# Nanobody substitutions against an Acidianus TrmB family regulator

The starting design is a 125-residue nanobody (VHH) that sets its three CDR loops and part of its framework against a TrmB family transcriptional regulator from Acidianus. All structures and outcomes here are computed, and none has been measured.

Target sequence, possibly one domain of the protein: MERESISRYSSVLSTNSGLKVRSDQLIKAIYGLSETDLMVLKALTELNNATANQISKRINVNKSSVIKSLKILNERGFVERSKSRSAGKGRPTFVYTINIQLPSKIREDLKQLAESF

Starting nanobody: QVQLVESGGGVVQPGRSLRLSCAASGSFSSFNSVGWYRQAPGKQRELVASISIKYGITNYADSVKGRFTISRDNSKNTMYLQMNSLKPEDTAVYYCYAVRYGTNLFDLVESNVYWGQGTQVTVSS

Modelled complex:
Amino acid sequence: MERESISRYSSVLSTNSGLKVRSDQLIKAIYGLSETDLMVLKALTELNNATANQISKRINVNKSSVIKSLKILNERGFVERSKSRSAGKGRPTFVYTINIQLPSKIREDLKQLAESF
Amino acid sequence: QVQLVESGGGVVQPGRSLRLSCAASGSFSSFNSVGWYRQAPGKQRELVASISIKYGITNYADSVKGRFTISRDNSKNTMYLQMNSLKPEDTAVYYCYAVRYGTNLFDLVESNVYWGQGTQVTVSS
Repeated sequence: MERESISRYSSVLSTNSGLKVRSDQLIKAIYGLSETDLMVLKALTELNNATANQISKRINVNKSSVIKSLKILNERGFVERSKSRSAGKGRPTFVYTINIQLPSKIREDLKQLAESF
Repeated sequence: QVQLVESGGGVVQPGRSLRLSCAASGSFSSFNSVGWYRQAPGKQRELVASISIKYGITNYADSVKGRFTISRDNSKNTMYLQMNSLKPEDTAVYYCYAVRYGTNLFDLVESNVYWGQGTQVTVSS
């Protein structure tokens, strides 16, 4: 039986034939995501809108690793970003948010993969 | 099941203001995030403004920052989008939304996102 802490990040997907798959393992495999990527996603569900620095502080992971993770997540369609200009200082900062249509995106991607067989 | 009902859309001239309302049938406190998306003809739906319920953090699309203000009235389970200095580019269907991510972010069933039916905003030049 899996440890209780692992189940906090995923659900179990099942089929009528009795196959059971953890959703986090499926998503990690299909999209090439790491555990750090999942930690960043979870932080965004809690913060909603965040800079890389805010995420870094939230999950206690260095900022460079968080930036690398956010780039991967953005490229995979999991997060969106926008430029924000703070207090007229002139240097823009990226603010990140989860793609709110992520469940629909994942479902469509899986449908297209299934059709490729 | 939460129902969201938008109101306040309409046709206005450039430079004018509108205030959109979104009333919820239940408490907003059960969600991670609430806010507004919009979709113009032939374009993808885009985030306009949002509130993180737990932390009170607001976010705005760059195209509306300084002109639009999101707020809420907890006593009425209602949130608002005040839209000032409207431009023709703001023409779109505006949808309010509420979302609960939790630890079940990857749930492939759409039970975590609730949408209103949309209200049309048209800014004619």

Residues are numbered sequentially along each chain, without an antibody numbering scheme. The nanobody's CDR1 and CDR2 gather around the target loop bearing N48 and N49, with hydrogen bonds from binder S33 and S50. Binder Y37, Y97, V113 and W115 surround target I100, while Y101, L105 and F106 of CDR3 lie against a largely nonpolar surface. This design is the current lead at the outset.

## Candidate 1: F106G

In CDR3, F106 rests against target I27, L38, F78 and I106. Replacing it with glycine leaves predicted binding about the same, and the substitution is not kept.

G106 only grazes target S11 and S23. Binder L105 trades target T45 and I98 for L38, and binder V109 reaches target I106, so these neighbours may make up for the missing ring.

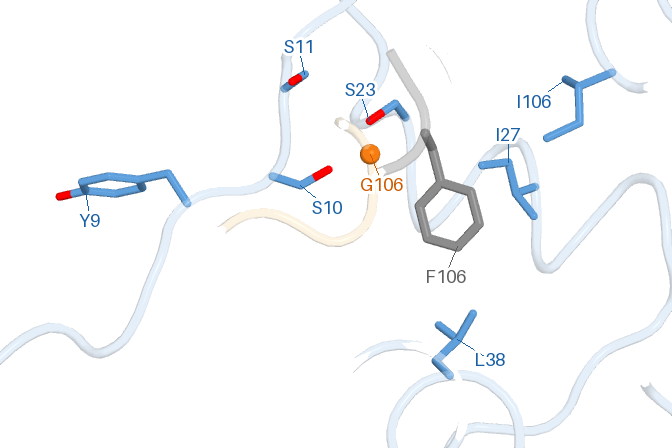
F106G near target S11, S23, I27, L38 and I106, with the old side chain in gray, the new one in orange and target residues in blue. Here and below, any dashes link polar atoms that lie close in one sampled model; some don't hold up in repeat predictions, and the text doesn't count them.

## Candidate 2: I57V

This substitution shortens I57 of CDR2, which lightly brushes target L47 and N49. It is predicted to be harmless but no help, and the current lead stands.

Valine keeps only a faint contact with target N49. The missing carbon probably contributes little to the interface.

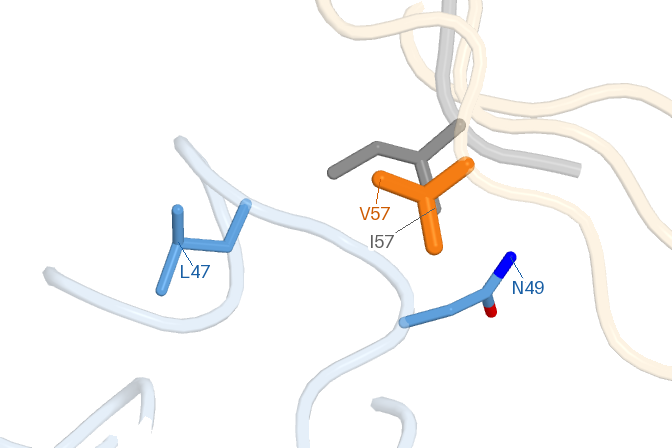
I57V beside target L47 and N49.

## Candidate 3: N59D

N59 of CDR2 lies against target N49, and aspartate gives it a negative charge with little change of shape. The candidate is predicted to bind worse and is dropped.

The complex cannot be modelled with confidence, so the new contacts are unknown. One possible cause is the cost of moving a carboxylate out of water with no positive partner to receive it.

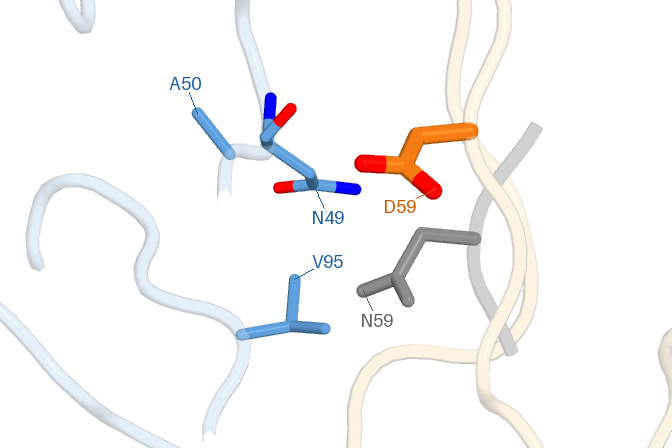
N59D with target N49, A50 and V95.

## Candidate 4: I51N

I51 of CDR2, in marginal contact with target N48, becomes a polar asparagine. The predicted effect is roughly neutral, and isoleucine stays.

N51 is just as marginal, but the nanobody shifts on the target. The backbones of binder F106 and S111 gain hydrogen bonds to target S23 and R107, respectively, while binder S50 loses its bond to target N49. These changes may offset each other.

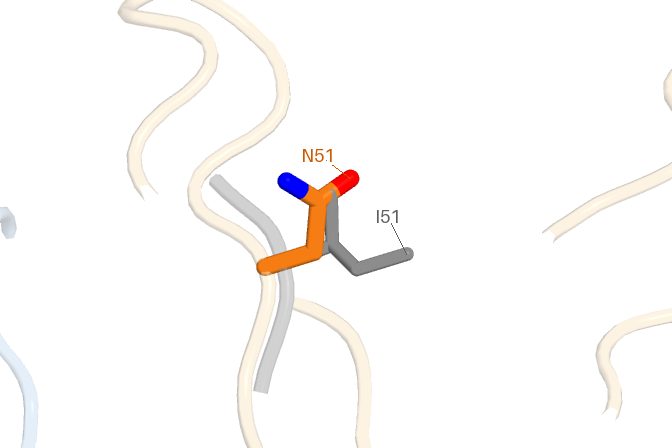
I51N, with the old binder superimposed on the new pose and no target residue close enough to draw.

## Candidate 5: S50E

The small S50 of CDR2 hydrogen-bonds to target N48 and N49. With glutamate in its place, the nanobody is a poorer predicted binder, so serine remains.

No reliable binding arrangement emerges. A long, charged side chain plausibly fits badly where a hydroxyl meets the target loop, although size and charge cannot be separated here.

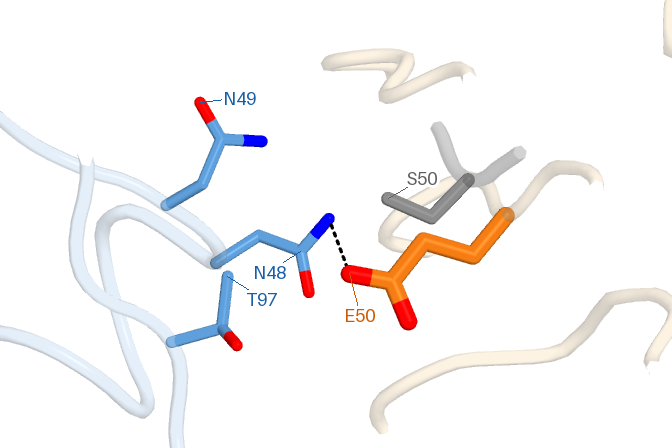
S50E with target N48, N49 and T97.

## Candidate 6: T103I

T103 of CDR3 skims target R8 and Y9, and isoleucine makes the position nonpolar. Predicted binding hardly moves, leaving the current lead in place.

I103 still only skims target Y9, while binder F106 exchanges target F78 for S23. The position seems too peripheral to bury the added hydrophobic surface.

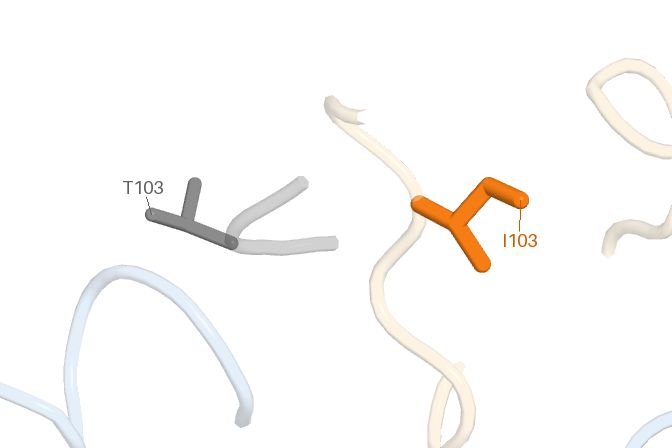
T103I, with the old binder overlaid on the new pose and no target residue near enough to show.

## Candidate 7: F106H

Histidine puts a smaller, more polar ring where binder F106 meets target I27, L38, F78 and I106. This candidate is predicted to bind about as well as the current lead and is not carried forward.

H106 makes only glancing contact with target S11 and S23, and binder L105 loses target I98. Since glycine is also tolerated, the phenylalanine's packing appears dispensable in the starting design.

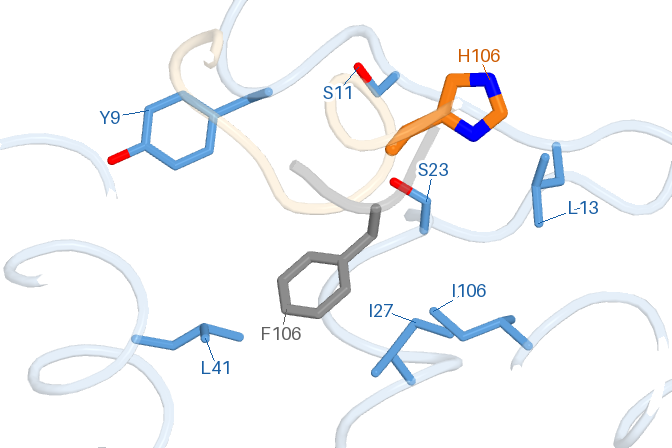
F106H among target S11, S23, I27, L41 and I106.

## Candidate 8: N59Q

Glutamine lengthens binder N59, which touches target N49, while preserving its amide. The substitution is predicted neither to strengthen nor to weaken binding appreciably, and asparagine is retained.

Q59 lies against target T97 instead, and binder I57 picks up target V95. That a longer neutral amide is tolerated suggests that aspartate's problem at this position is its charge.

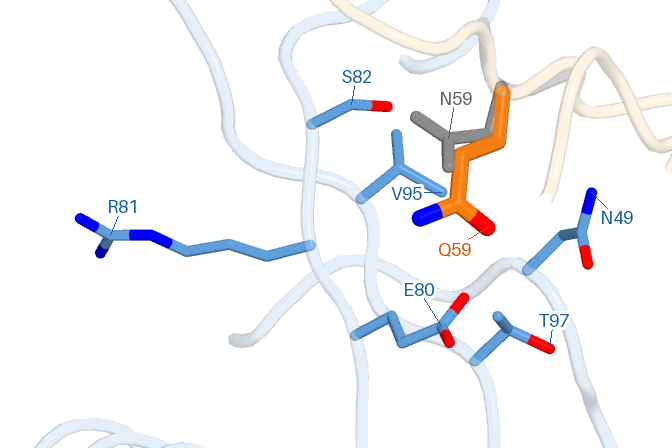
N59Q near target N49, V95 and T97, with the old binder superimposed on the new pose.

## Candidate 9: I57Y

A bulky tyrosine replaces binder I57, which scarcely reaches target L47 and N49. Predicted binding is essentially unchanged, and so is the current lead.

Y57 presses against target N49 and hydrogen-bonds to it through its own backbone. However, binder K54 comes close to target R58, and repulsion between these positive charges may cancel the gain.

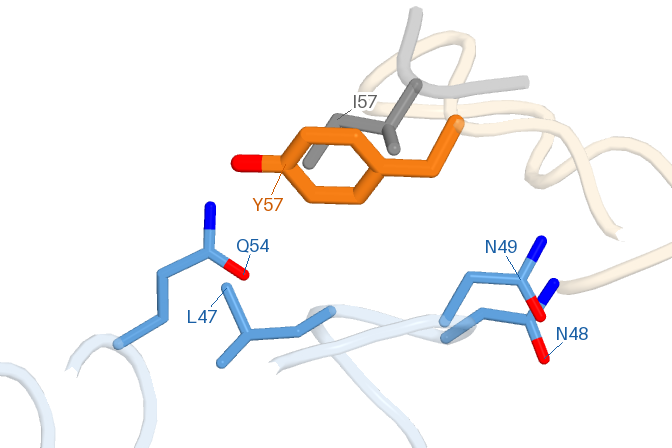
I57Y with target L47, N48, N49 and Q54.

## Candidate 10: L105G

L105 of CDR3 sits against target L41, T45 and I98, and glycine removes its side chain. The substitution is predicted to strengthen binding, and this candidate becomes the current lead.

G105 merely brushes target S7, but contacts change elsewhere. Binder S52 gains a hydrogen bond to the backbone of target L47, and binder N59 gains one to target T97. Binder F106 leaves target L38 and F78 and meets K42. A smaller, more flexible residue may let CDR3 settle differently and CDR2 seat more closely.

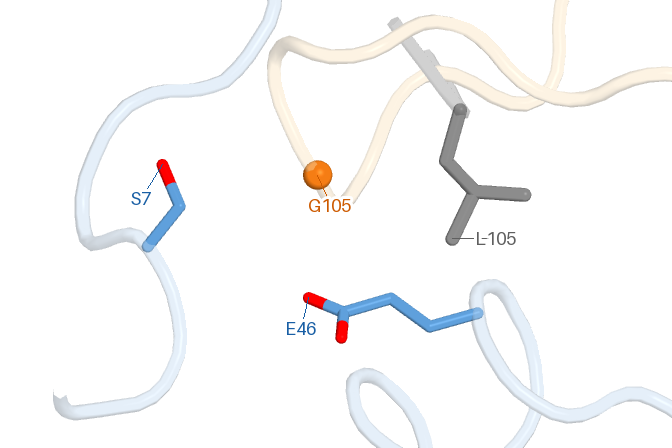
L105G near target S7 and E46, with the old binder overlaid on the new pose.

## Candidate 11: S33G

In the current lead, S33 of CDR1 rests against target N48. Changing it to glycine has a large positive predicted effect, and S33G is carried forward alongside L105G.

G33 has little contact with target N48, but binder N32, K54 and Y55 gain packing against target E46, L47 and Q54, respectively. Even serine may act as a spacer here, so that removing it lets CDR1 and CDR2 close in on the target.

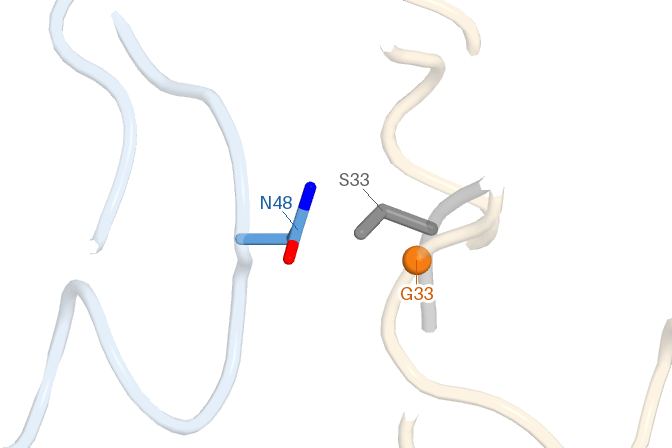
S33G beside target N48.

## Candidate 12: Y101W

Y101 of CDR3 now contacts target T45, and tryptophan enlarges its ring system. The result is a better predicted binder, so Y101W joins S33G and L105G in the current lead.

W101 keeps target T45 and extends to I100 and P103, while binder L108 gains target I106. The broader indole probably covers this nonpolar patch more fully than tyrosine does.

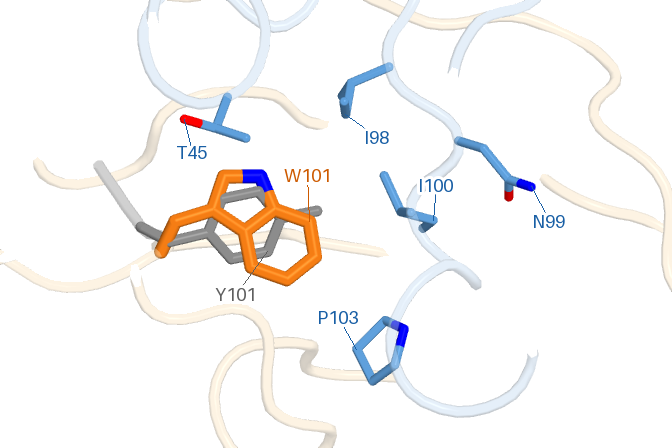
Y101W with target T45, I98, I100 and P103.

## Candidate 13: S111N

S111 of CDR3, which has no consistent contact with the target, becomes asparagine. The substitution is predicted to be harmful and is discarded.

N111 hydrogen-bonds to the backbone of target I100 and touches P103, and binder W101 adds target I98. Meanwhile, framework Y37 and R45 lose their contacts with target Q101, and binder I57 loses target V95. The larger side chain may win its local contacts by displacing more useful ones.

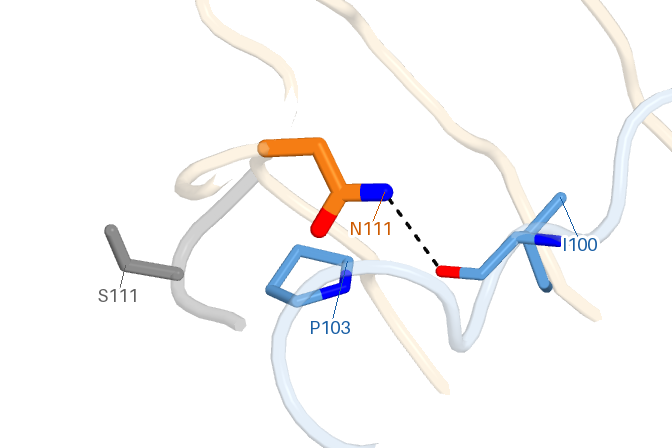
S111N near target I100 and P103, with the old binder superimposed on the new pose.

## Candidate 14: Y97M

Y97, at the base of CDR3, leans on target I100. Flexible methionine in its place is predicted to weaken binding greatly, and the current lead keeps tyrosine.

M97 still touches target I100, and binder N32 and W101 gain contacts with target N48 and I98, respectively. Yet N32 loses its hydrogen bond and packing with target E46, and binder S50 loses its backbone hydrogen bond to target N49. The rigid ring may brace the nanobody in the orientation that CDR1 and CDR2 need.

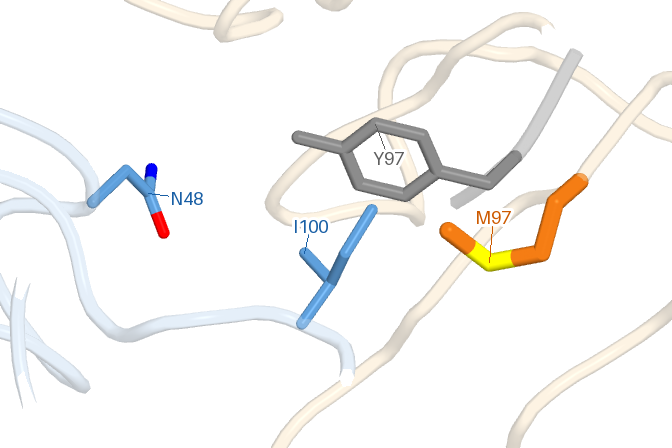
Y97M with target N48 and I100.

## Candidate 15: N104D

Aspartate adds a negative charge at N104 of CDR3, which just grazes target Y9. The predicted effect is negligible, and the substitution is not adopted.

D104 faintly touches target S10. Binder F106 gains target L38 but loses its backbone-to-backbone hydrogen bond with target S11, and binder D107 also parts from S11. The charge is probably tolerated because it stays exposed to water.

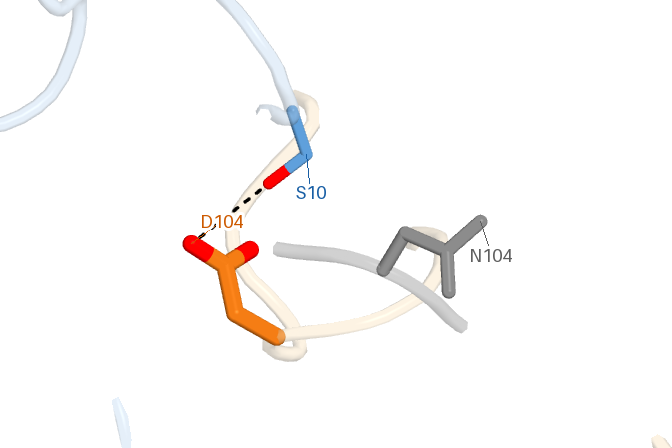
N104D beside target S10, with the old binder overlaid on the new pose.

## The final design

The best design overall is candidate 12: QVQLVESGGGVVQPGRSLRLSCAASGSFSSFNGVGWYRQAPGKQRELVASISIKYGITNYADSVKGRFTISRDNSKNTMYLQMNSLKPEDTAVYYCYAVRWGTNGFDLVESNVYWGQGTQVTVSS

It carries S33G, Y101W and L105G and is predicted to bind far better than the starting design, with a confidently modelled interface. The backbone of binder F106 hydrogen-bonds to target Y9, S11 and S23. Binder K54 and E110 form salt bridges with target E46 and R107, respectively, although K54 also lies near the like-charged target R58.

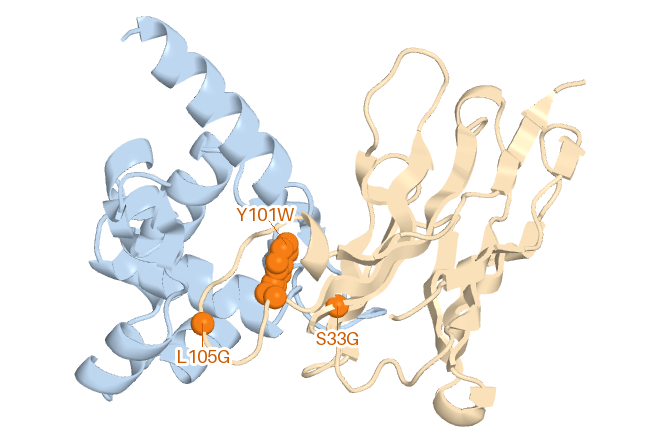
The final complex, with the target in pale blue, the binder in pale orange and the side chains that differ from the start as orange spheres.

## What this target wants from a binder

Around target I100, the predictions favor aromatic side chains: tyrosine over methionine at binder position 97 and tryptophan over tyrosine at 101, alongside the untested framework residues Y37 and W115.

At the target's N48–N49 loop, they favor small or uncharged binder residues: glycine at 33, serine at 50 and a neutral amide at 59. They also favor glycine over leucine at binder 105, apparently because it lets other residues engage.

Binder positions 51, 57, 103 and 104 tolerate the substitutions tried without benefit. So does 106, although it is varied only in the starting design and may matter more in the final one. The predictions argue against acidic residues at binder 50 and 59, asparagine at 111, and giving up the ring at 97.